Q: A tryptophan, with its broad aromatic ring, sits next to the final residue of this NUDIX hydrolase sequence. The hydrolase is the target, and the starting design is a 79-residue minibinder.

Target: MGAPYQGTDVRVKRGGGRDNRSMAGGVRIRVAVCLTRDGRMLLVQHEKTGRRYWLLPGGGLERGETIASCAAREVEEETGYRVKPGRLVLVCEAIEPAGRHILNLVYEGRITAGSLAVGVDDSALRDAAWHERGAIAALTMYPPVARELLECWDEGFAGPVREVGNVWR

Starting binder: SNEENKELLELFLESTEEFYRLGGWYDEKEKERIEELRNMVKTDEDLDIVGEKMEEYLDEPDEDSLQLFETIYDLIKNR

Predicted structure:
């Protein structure tokens, strides 16, 4: 017996969605910021399904938002620091076979105010901490670009933008 | 359609597998769990659950394949 399927392709948004980013296959943009101080880089830790991984602080760019406002909003929410992004230093894609396509834009930046306070509004966020350069290679990071990121850092974030490509190889 | 949902399931399991590999969590236990889910999805109703959750996943800005896998796994296993 063929069950009646409503004709819905999971990759195609049915009407009544949340916003225009809810159309299937839309590209999402994540803005992330490298903040370094005293030989350390600031990372945040997420935990999902009992598995922990580190990321650069940041988040999704919203409609009508500049990169600077996105960086300021997300980094302050996660870490308590006010920041300004500087140069773009690394770009990569996470193109999931099952549908999500994320363009990651990684900026170097600077802290302009605030003090470290782990945010409480994101249930996945477990920690925010300064990591010594030598410890970073051993961390589980997403996107998995720690090597490229450390190379950018060795260049003082003054080198050409590092284009890593799709990390779902 | 059910054929489309079958294809989506396979793509989704591939995405989950790769997420595990990138994190260093991919071992025989996770391989078995992925196979278990593949084998538990048998009926058109099971495929409807998969399709519905994949549709919700595309609407949620911060979900990843790990969370989606656990959600679908629990729904199918406990149905």
């Amino acid at each position: 017996m063929g069950a009646p399927y409503q004709g819905t392709d999971v990759r195609v948004k049915r009407g009544g969605g949340r916003d225009n980013r809810s159309m299937a296959g839309g590209v999402r943009i994540r803005v992330a910021v490298c903040l370094t101080r005293d030989g350390r880089m600031l990372l945040v830790q997420h935990e999902k399904t009992g598995r922990r991984y580190w990321l650069l602080p940041g988040g999704g760019l919203e409609r009508g938002e500049t990169i600077a406002s996105c960086a300021a909003r997300e980094v302050e929410e996660e870490t308590g620091y006010r920041v300004k992004p500087g140069r773009l230093v690394l770009v990569c894609e996470a193109i999931e076979p099952a549908g999500r396509h994320i363009l990651n834009l990684v900026y170097e930046g600077r802290i302009t105010a605030g003090s470290l306070a782990v945010g409480v509004d994101d249930s996945a966020l477990r920690d925010a901490a300064w990591h010594e350069r030598g410890a970073i290679a051993a961390l589980t990071m997403y996107p998995p670009v720690a090597r490229e990121l450390l190379e950018c850092w060795d260049e003082g974030f003054a080198g050409p933008v590092r284009e890593v490509g799709n990390v779902w190889r | 359609s059910n054929e489309e949902n079958k294809e989506l399931l396979e793509l989704f399991l591939e995405s989950t597998e790769e997420f595990y590999r990138l994190g260093g969590w991919y071992d025989e236990k996770e391989k078995e769990r992925i196979e278990e889910l593949r084998n538990m999805v048998k009926t058109d109703e099971d495929l409807d659950i998969v399709g519905e959750k994949m549709e919700e996943y595309l609407d949620e800005p911060d979900e990843d394949s790990l969370q989606l896998f656990e959600t679908i796994y629990d729904l199918i296993k406990n149905r």

How are the mutants judged?

A: Each is compared with the reference, the best design up to that point. All the structures and effects on binding come from computation rather than measurement.

Q: What happens with phenylalanine in place of Tyr20 in the binder's first helix, together with lysine in place of Leu58 in its third?

A: The starting design cannot be placed reliably on the target, so the original contacts are unknown. The pair is expected to leave affinity about the same. This mutant also lacks a dependable pose, and the start remains the reference.

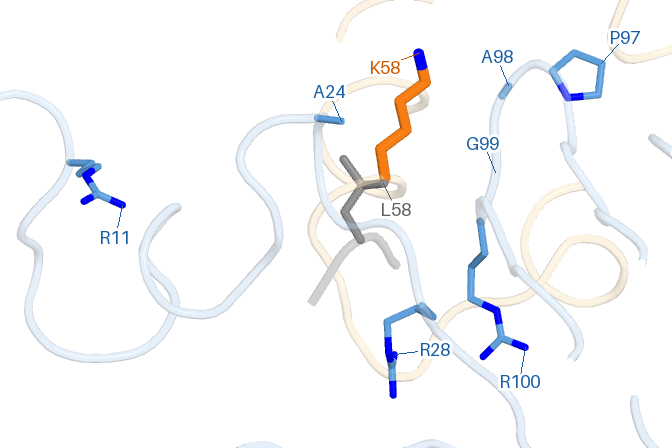
Lysine in place of Leu58, with the old side chain gray, the new one orange, and target residues including Ala24, Arg28 and Arg100 blue. Dashes in these pictures mark polar contacts in a single prediction; the text goes by what most predictions agree on, which may be fewer bonds.

Q: And leucine in place of Glu63?

A: This loop glutamate likewise has no known partners. The mutation is expected to reduce affinity and is dropped. Without a trustworthy pose, contacts cannot explain why.

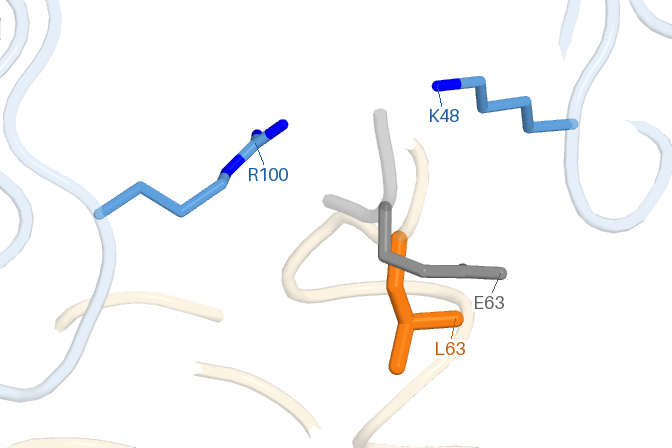
Leucine in place of Glu63, with target Lys48 and Arg100.

Q: What about threonine in place of Glu18?

A: The contacts of Glu18, in the first helix, are also uncertain. Threonine is expected to enhance affinity, and this mutant becomes the reference. A credible pose now emerges, with Thr18 against the target's Trp168 and Arg169. A compact, partly nonpolar side chain probably suits the tryptophan ring better than a long, charged one.

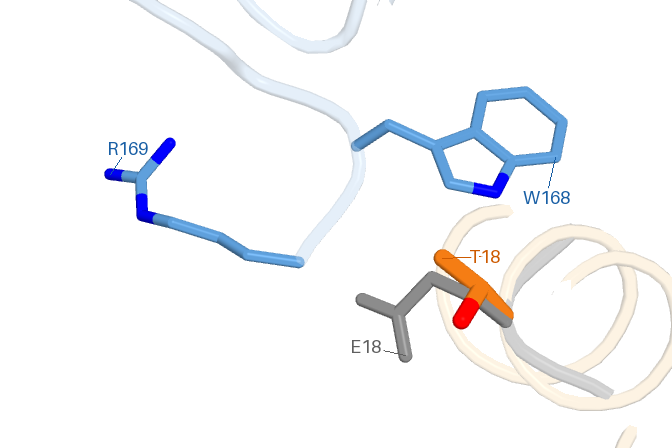
Threonine in place of Glu18, with target Trp168 and Arg169.

Q: How does isoleucine in place of Leu22 fare?

A: One helical turn along, Leu22 rests on the target's Tyr142, Pro144 and Trp168. Little change in affinity is expected, so leucine stays. Isoleucine meets the same residues, suggesting that this nonpolar patch accepts either shape.

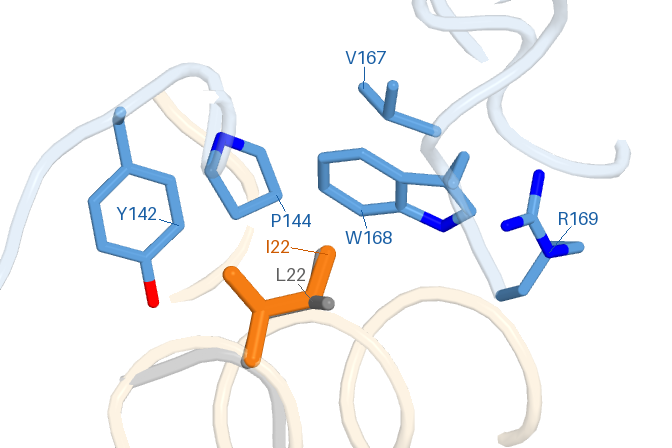
Isoleucine in place of Leu22, with target Tyr142, Pro144 and Trp168.

Q: And valine in place of Trp25?

A: From the loop after the first helix, Trp25 lies against the target's Arg51, Tyr53, Thr140 and Tyr142. Valine is expected to reduce affinity greatly, and tryptophan is retained. The mutant no longer has a reliable pose. Presumably a small side chain cannot replace a ring system wide enough to span these arginine and tyrosine surfaces.

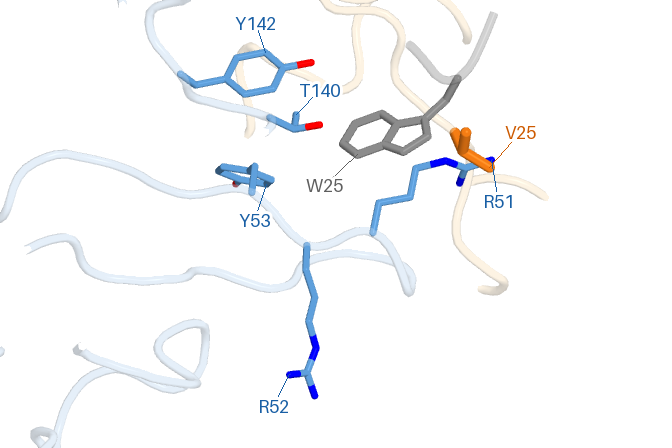
Valine in place of Trp25, laid onto the earlier design's pose, with target Arg51, Tyr53, Thr140 and Tyr142.

Q: What does alanine in place of Glu63 do?

A: In the current reference, Glu63 hydrogen-bonds through its backbone to the target's Arg100. Affinity is expected to hold steady, and the reference stands. Alanine only grazes Arg100, while binder Trp25 gains contact with target Arg52 and binder Leu58 loses target Gly99. The glutamate side chain seems dispensable here, which leaves the earlier leucine result unexplained.

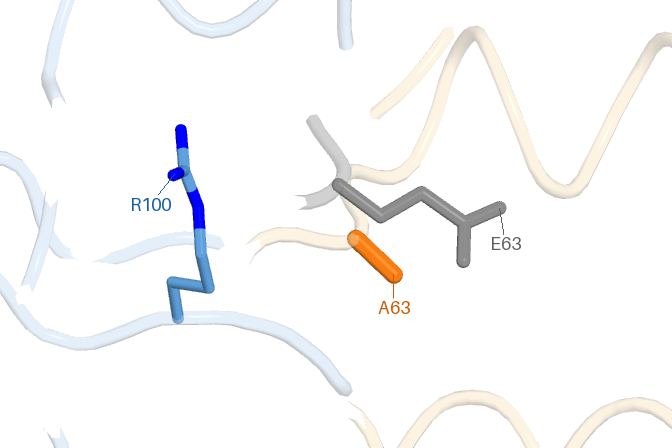
Alanine in place of Glu63, with target Arg100.

Q: What about valine in place of Phe12?

A: Phe12, in the first helix, just brushes the target's Pro97 and Ala98. This mutation is expected to enhance affinity and is carried forward. Valine itself only skims Ala98, but other binder residues adjust: Ser15 hydrogen-bonds to the Ala98 backbone, Tyr57 shifts from target Gly99 to Ala98, Leu11 leaves Ala98, and Trp25 reaches target Arg52. Removing a bulky ring may let the helix settle better against this target loop.

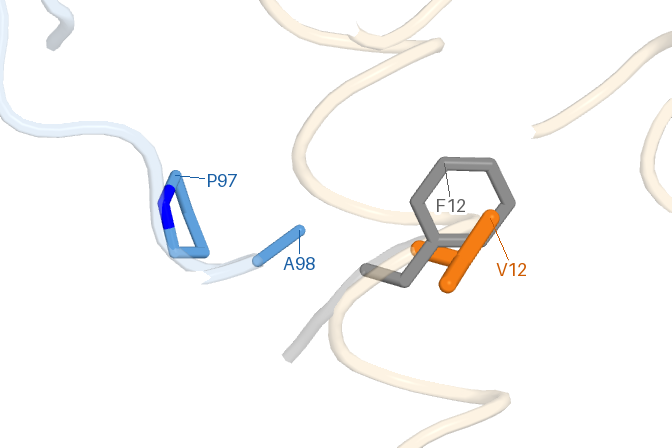
Valine in place of Phe12, with target Pro97 and Ala98.

Q: And glutamine in place of Glu60?

A: This loop residue makes a backbone hydrogen bond to the target's Arg28. No appreciable shift in affinity is expected, and glutamate stays. Glutamine keeps the bond, as is plausible for an interaction made by the main chain.

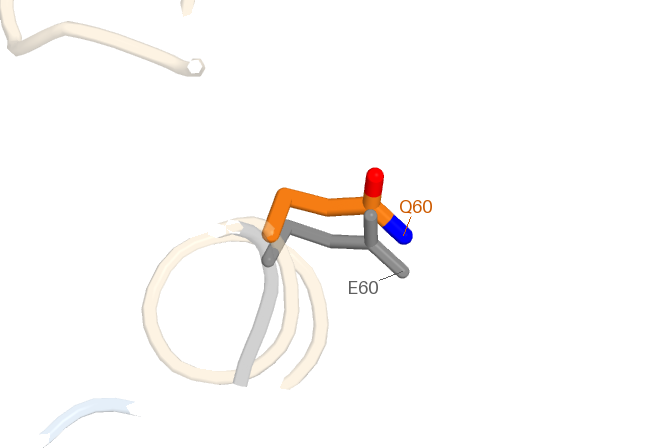
Glutamine in place of Glu60, with no target residue near enough to be drawn.

Q: In the same loop, what about glutamine in place of Asp64?

A: Asp64 forms a salt bridge with the target's Lys48. The mutant is expected to bind about as well as the reference and is not adopted. Glutamine gives up the bridge for glancing contacts with target Lys48, Tyr53, Glu96 and Arg100. The charge pair may be worth little because water competes for both partners.

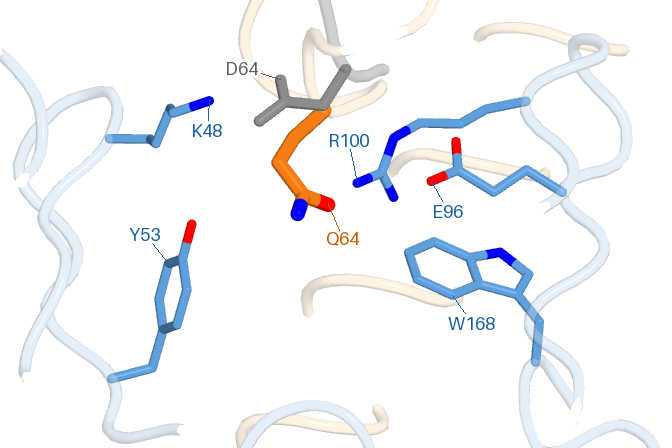
Glutamine in place of Asp64, with target Lys48, Tyr53, Glu96 and Arg100.

Q: What comes of methionine in place of Gly23 together with isoleucine in place of Glu30?

A: Gly23, at the end of the first helix, has a backbone hydrogen bond to target Tyr142, and Glu30, in the second, has a salt bridge to target Arg51. Together the mutations are expected to enhance affinity greatly, and both enter the reference.

Met23 nestles against the target's Tyr53 and Tyr142, while Ile30 hardly reaches Arg51. Binder Ser15 gains contact with target Pro97, binder Tyr20 meets Arg51, and the backbone of binder Tyr57 bonds to target Arg100. In exchange, binder Thr18 leaves target Arg169, and binder Phe19 loses its Tyr53 contact and its backbone bond to Tyr142. Methionine plausibly covers aromatic surface that glycine leaves bare, but this mutant alone cannot divide the credit.

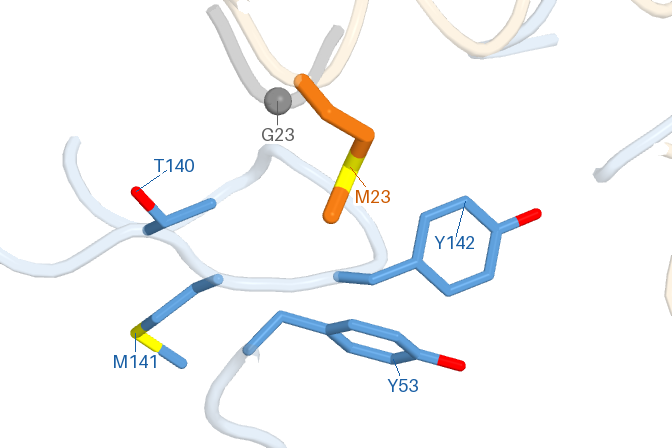
Methionine in place of Gly23, with target Tyr53, Thr140, Met141 and Tyr142.

Q: What if glutamate goes back in place of Ile30, with Met23 kept?

A: Ile30 has only that faint contact with target Arg51. The reversal is expected to reduce affinity, so isoleucine contributes in its own right and stays. Glutamate restores the salt bridge, and binder Leu11, Val12 and Ser15 meet target Ala98. However, binder Tyr20 loses Arg51, binder Met54 loses Ala98, and binder Tyr57 loses its backbone bond to target Arg100. The bridge may favor an arrangement that fits less well elsewhere.

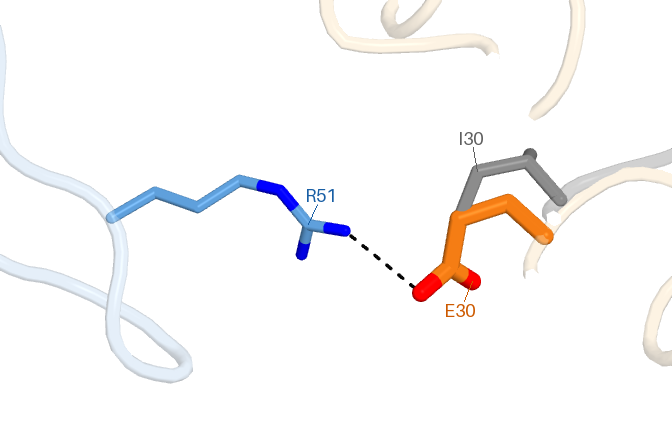
Glutamate in place of Ile30, with target Arg51.

Q: How about aspartate in place of Ser15?

A: Ser15, in the first helix, touches the target's Pro97 and hydrogen-bonds to the backbone of its Ala98. Aspartate is expected to reduce affinity sharply, and serine remains. The hydrogen bond survives and the new residue touches target Pro97, Ala98 and Trp168, although binder Glu14 loses Pro97. The likely trouble is that its negative charge lies close to the target's Glu96, and the repulsion outweighs the added packing.

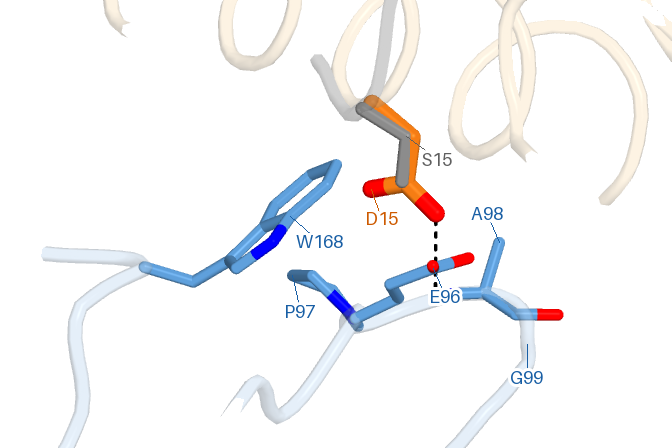
Aspartate in place of Ser15, with target Glu96, Pro97, Ala98 and Trp168.

Q: And histidine in place of Glu55?

A: Glu55, in the third helix, has no lasting contact with the target. Expected affinity is essentially unchanged, as is the reference. Histidine finds no steady partner either, so the position appears peripheral.

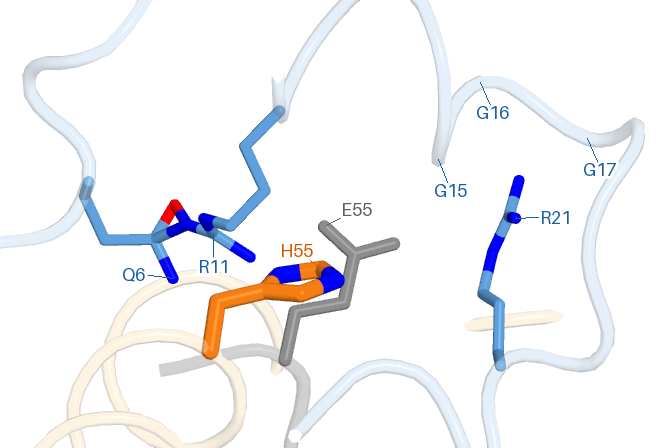
Histidine in place of Glu55, with target Gln6, Arg11 and Arg21.

Q: What does glycine in place of Thr18 do?

A: Thr18 leans on the target's Trp168. Removing its side chain is expected to reduce affinity, so threonine is kept. Glycine scarcely reaches the ring, binder Tyr57 loses its backbone bond to target Arg100, and Glu70 replaces Leu66 as the binder's contact with target Thr49. Lost packing and glycine's tendency to loosen helices could both contribute.

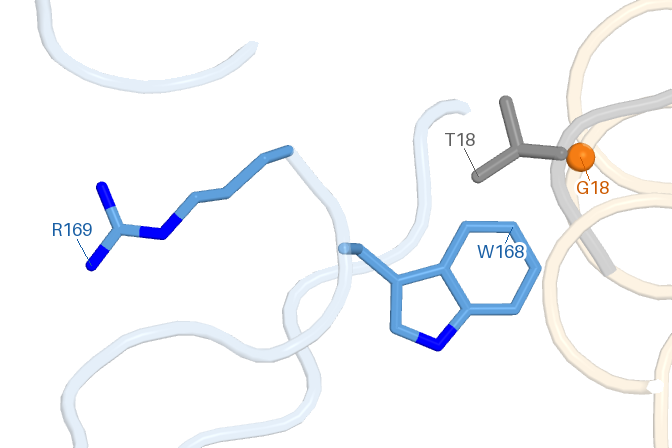
Glycine in place of Thr18, with target Trp168 and Arg169.

Q: What about glutamate in place of Leu68?

A: Leu68, in the fourth helix, makes marginal contact with target Ala98. A reduction in affinity is expected, and leucine stays. Glutamate has no stable target partner. Despite some new contacts elsewhere, binder Tyr57 and Leu58 lose their backbone bonds to target Arg100 and Arg28, respectively. Leucine may support the binder's own packing, holding those residues in position.

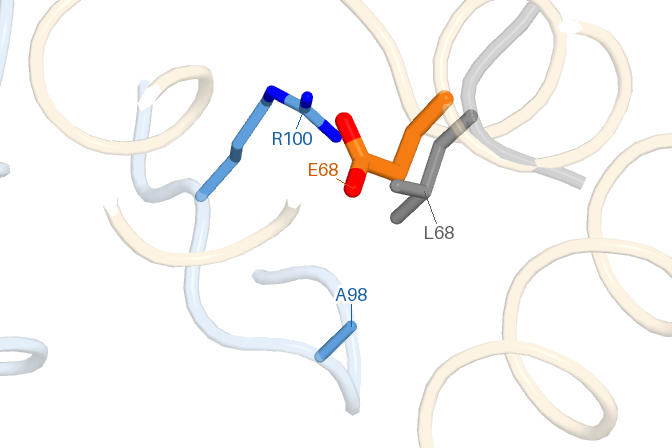
Glutamate in place of Leu68, with target Ala98 and Arg100.

Q: And glutamate in place of Asp62?

A: The backbone of this loop aspartate hydrogen-bonds to target Lys48. Affinity is expected to be much the same, and the mutation is not kept. The bond persists, probably being indifferent to side-chain length. Added contacts, including a hydrogen bond from binder Asp64 to target Tyr53, bring no evident benefit.

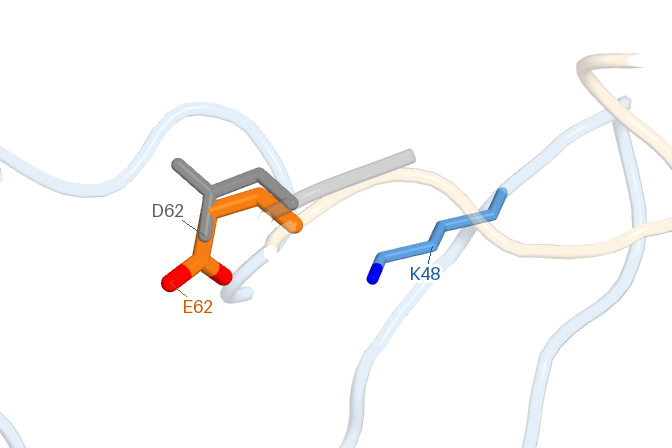
Glutamate in place of Asp62, with target Lys48.

Q: How does isoleucine in place of Leu22 combine with glutamate in place of Ile30?

A: Leu22 now rests on target Val167 and Trp168, while Ile30 grazes target Arg51. The pair is expected to reduce affinity, so neither is adopted. Ile22 meets target Pro144 instead, and Glu30 bridges to Arg51. Other salt bridges form, but binder Tyr20 and Met54 again lose their packing, and binder Tyr57 loses its hydrogen bond to target Glu96. The single mutants point to glutamate as the likelier cause, though Ile22 appears alone only on an earlier reference.

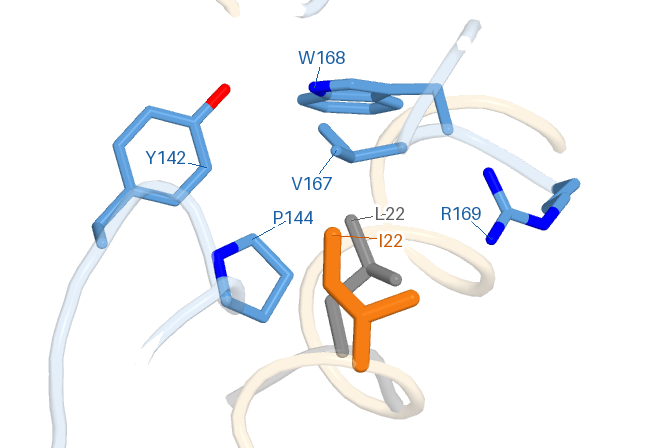
Isoleucine in place of Leu22, with target Pro144, Val167 and Trp168.

Q: Which design comes out best overall?

A: It has valine in place of Phe12, threonine in place of Glu18, methionine in place of Gly23 and isoleucine in place of Glu30. Together these are expected to enhance affinity greatly over the start, and the interface is predicted with confidence.

Final binder: SNEENKELLELVLESTETFYRLMGWYDEKIKERIEELRNMVKTDEDLDIVGEKMEEYLDEPDEDSLQLFETIYDLIKNR

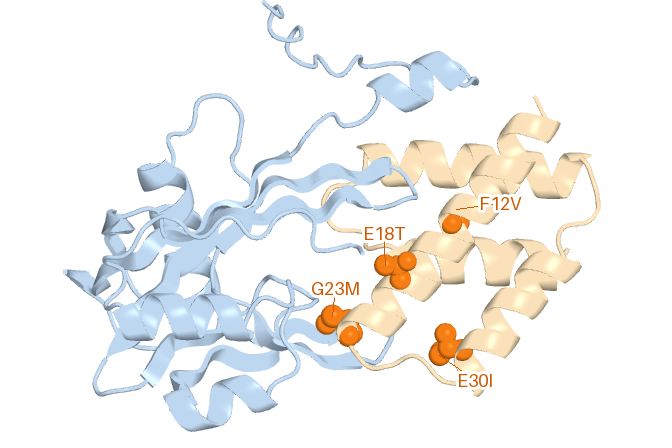
The whole final complex, with the target pale blue, the binder pale orange, and side chains that differ from the start as orange spheres.

Q: What does this target want from a binder?

A: The predictions favor nonpolar cover for its aromatic residues. Binder Thr18, Phe19 and Leu22 gather around target Trp168, with compact threonine preferred to glutamate or glycine at position 18. Binder Met23 lies on target Tyr53 and Tyr142, and the large ring of binder Trp25 spans target Arg51, Tyr53 and Thr140.

Beside the target's Glu96, Pro97 and Ala98, they favor a small, neutral hydrogen-bonding residue at binder position 15 and a modest side chain at 12. Binder Tyr57, Leu58 and the following loop supply backbone hydrogen bonds to target Arg28, Lys48 and Arg100, and that loop tolerates several side-chain changes, though leucine at 63 is disfavored in the starting design.

The predictions argue against shrinking binder Trp25 to valine, putting negative charge at position 15, and replacing the nonpolar residues at 30 or 68 with glutamate. Although the site is rich in arginine, an extra salt bridge is not expected to make up for lost packing.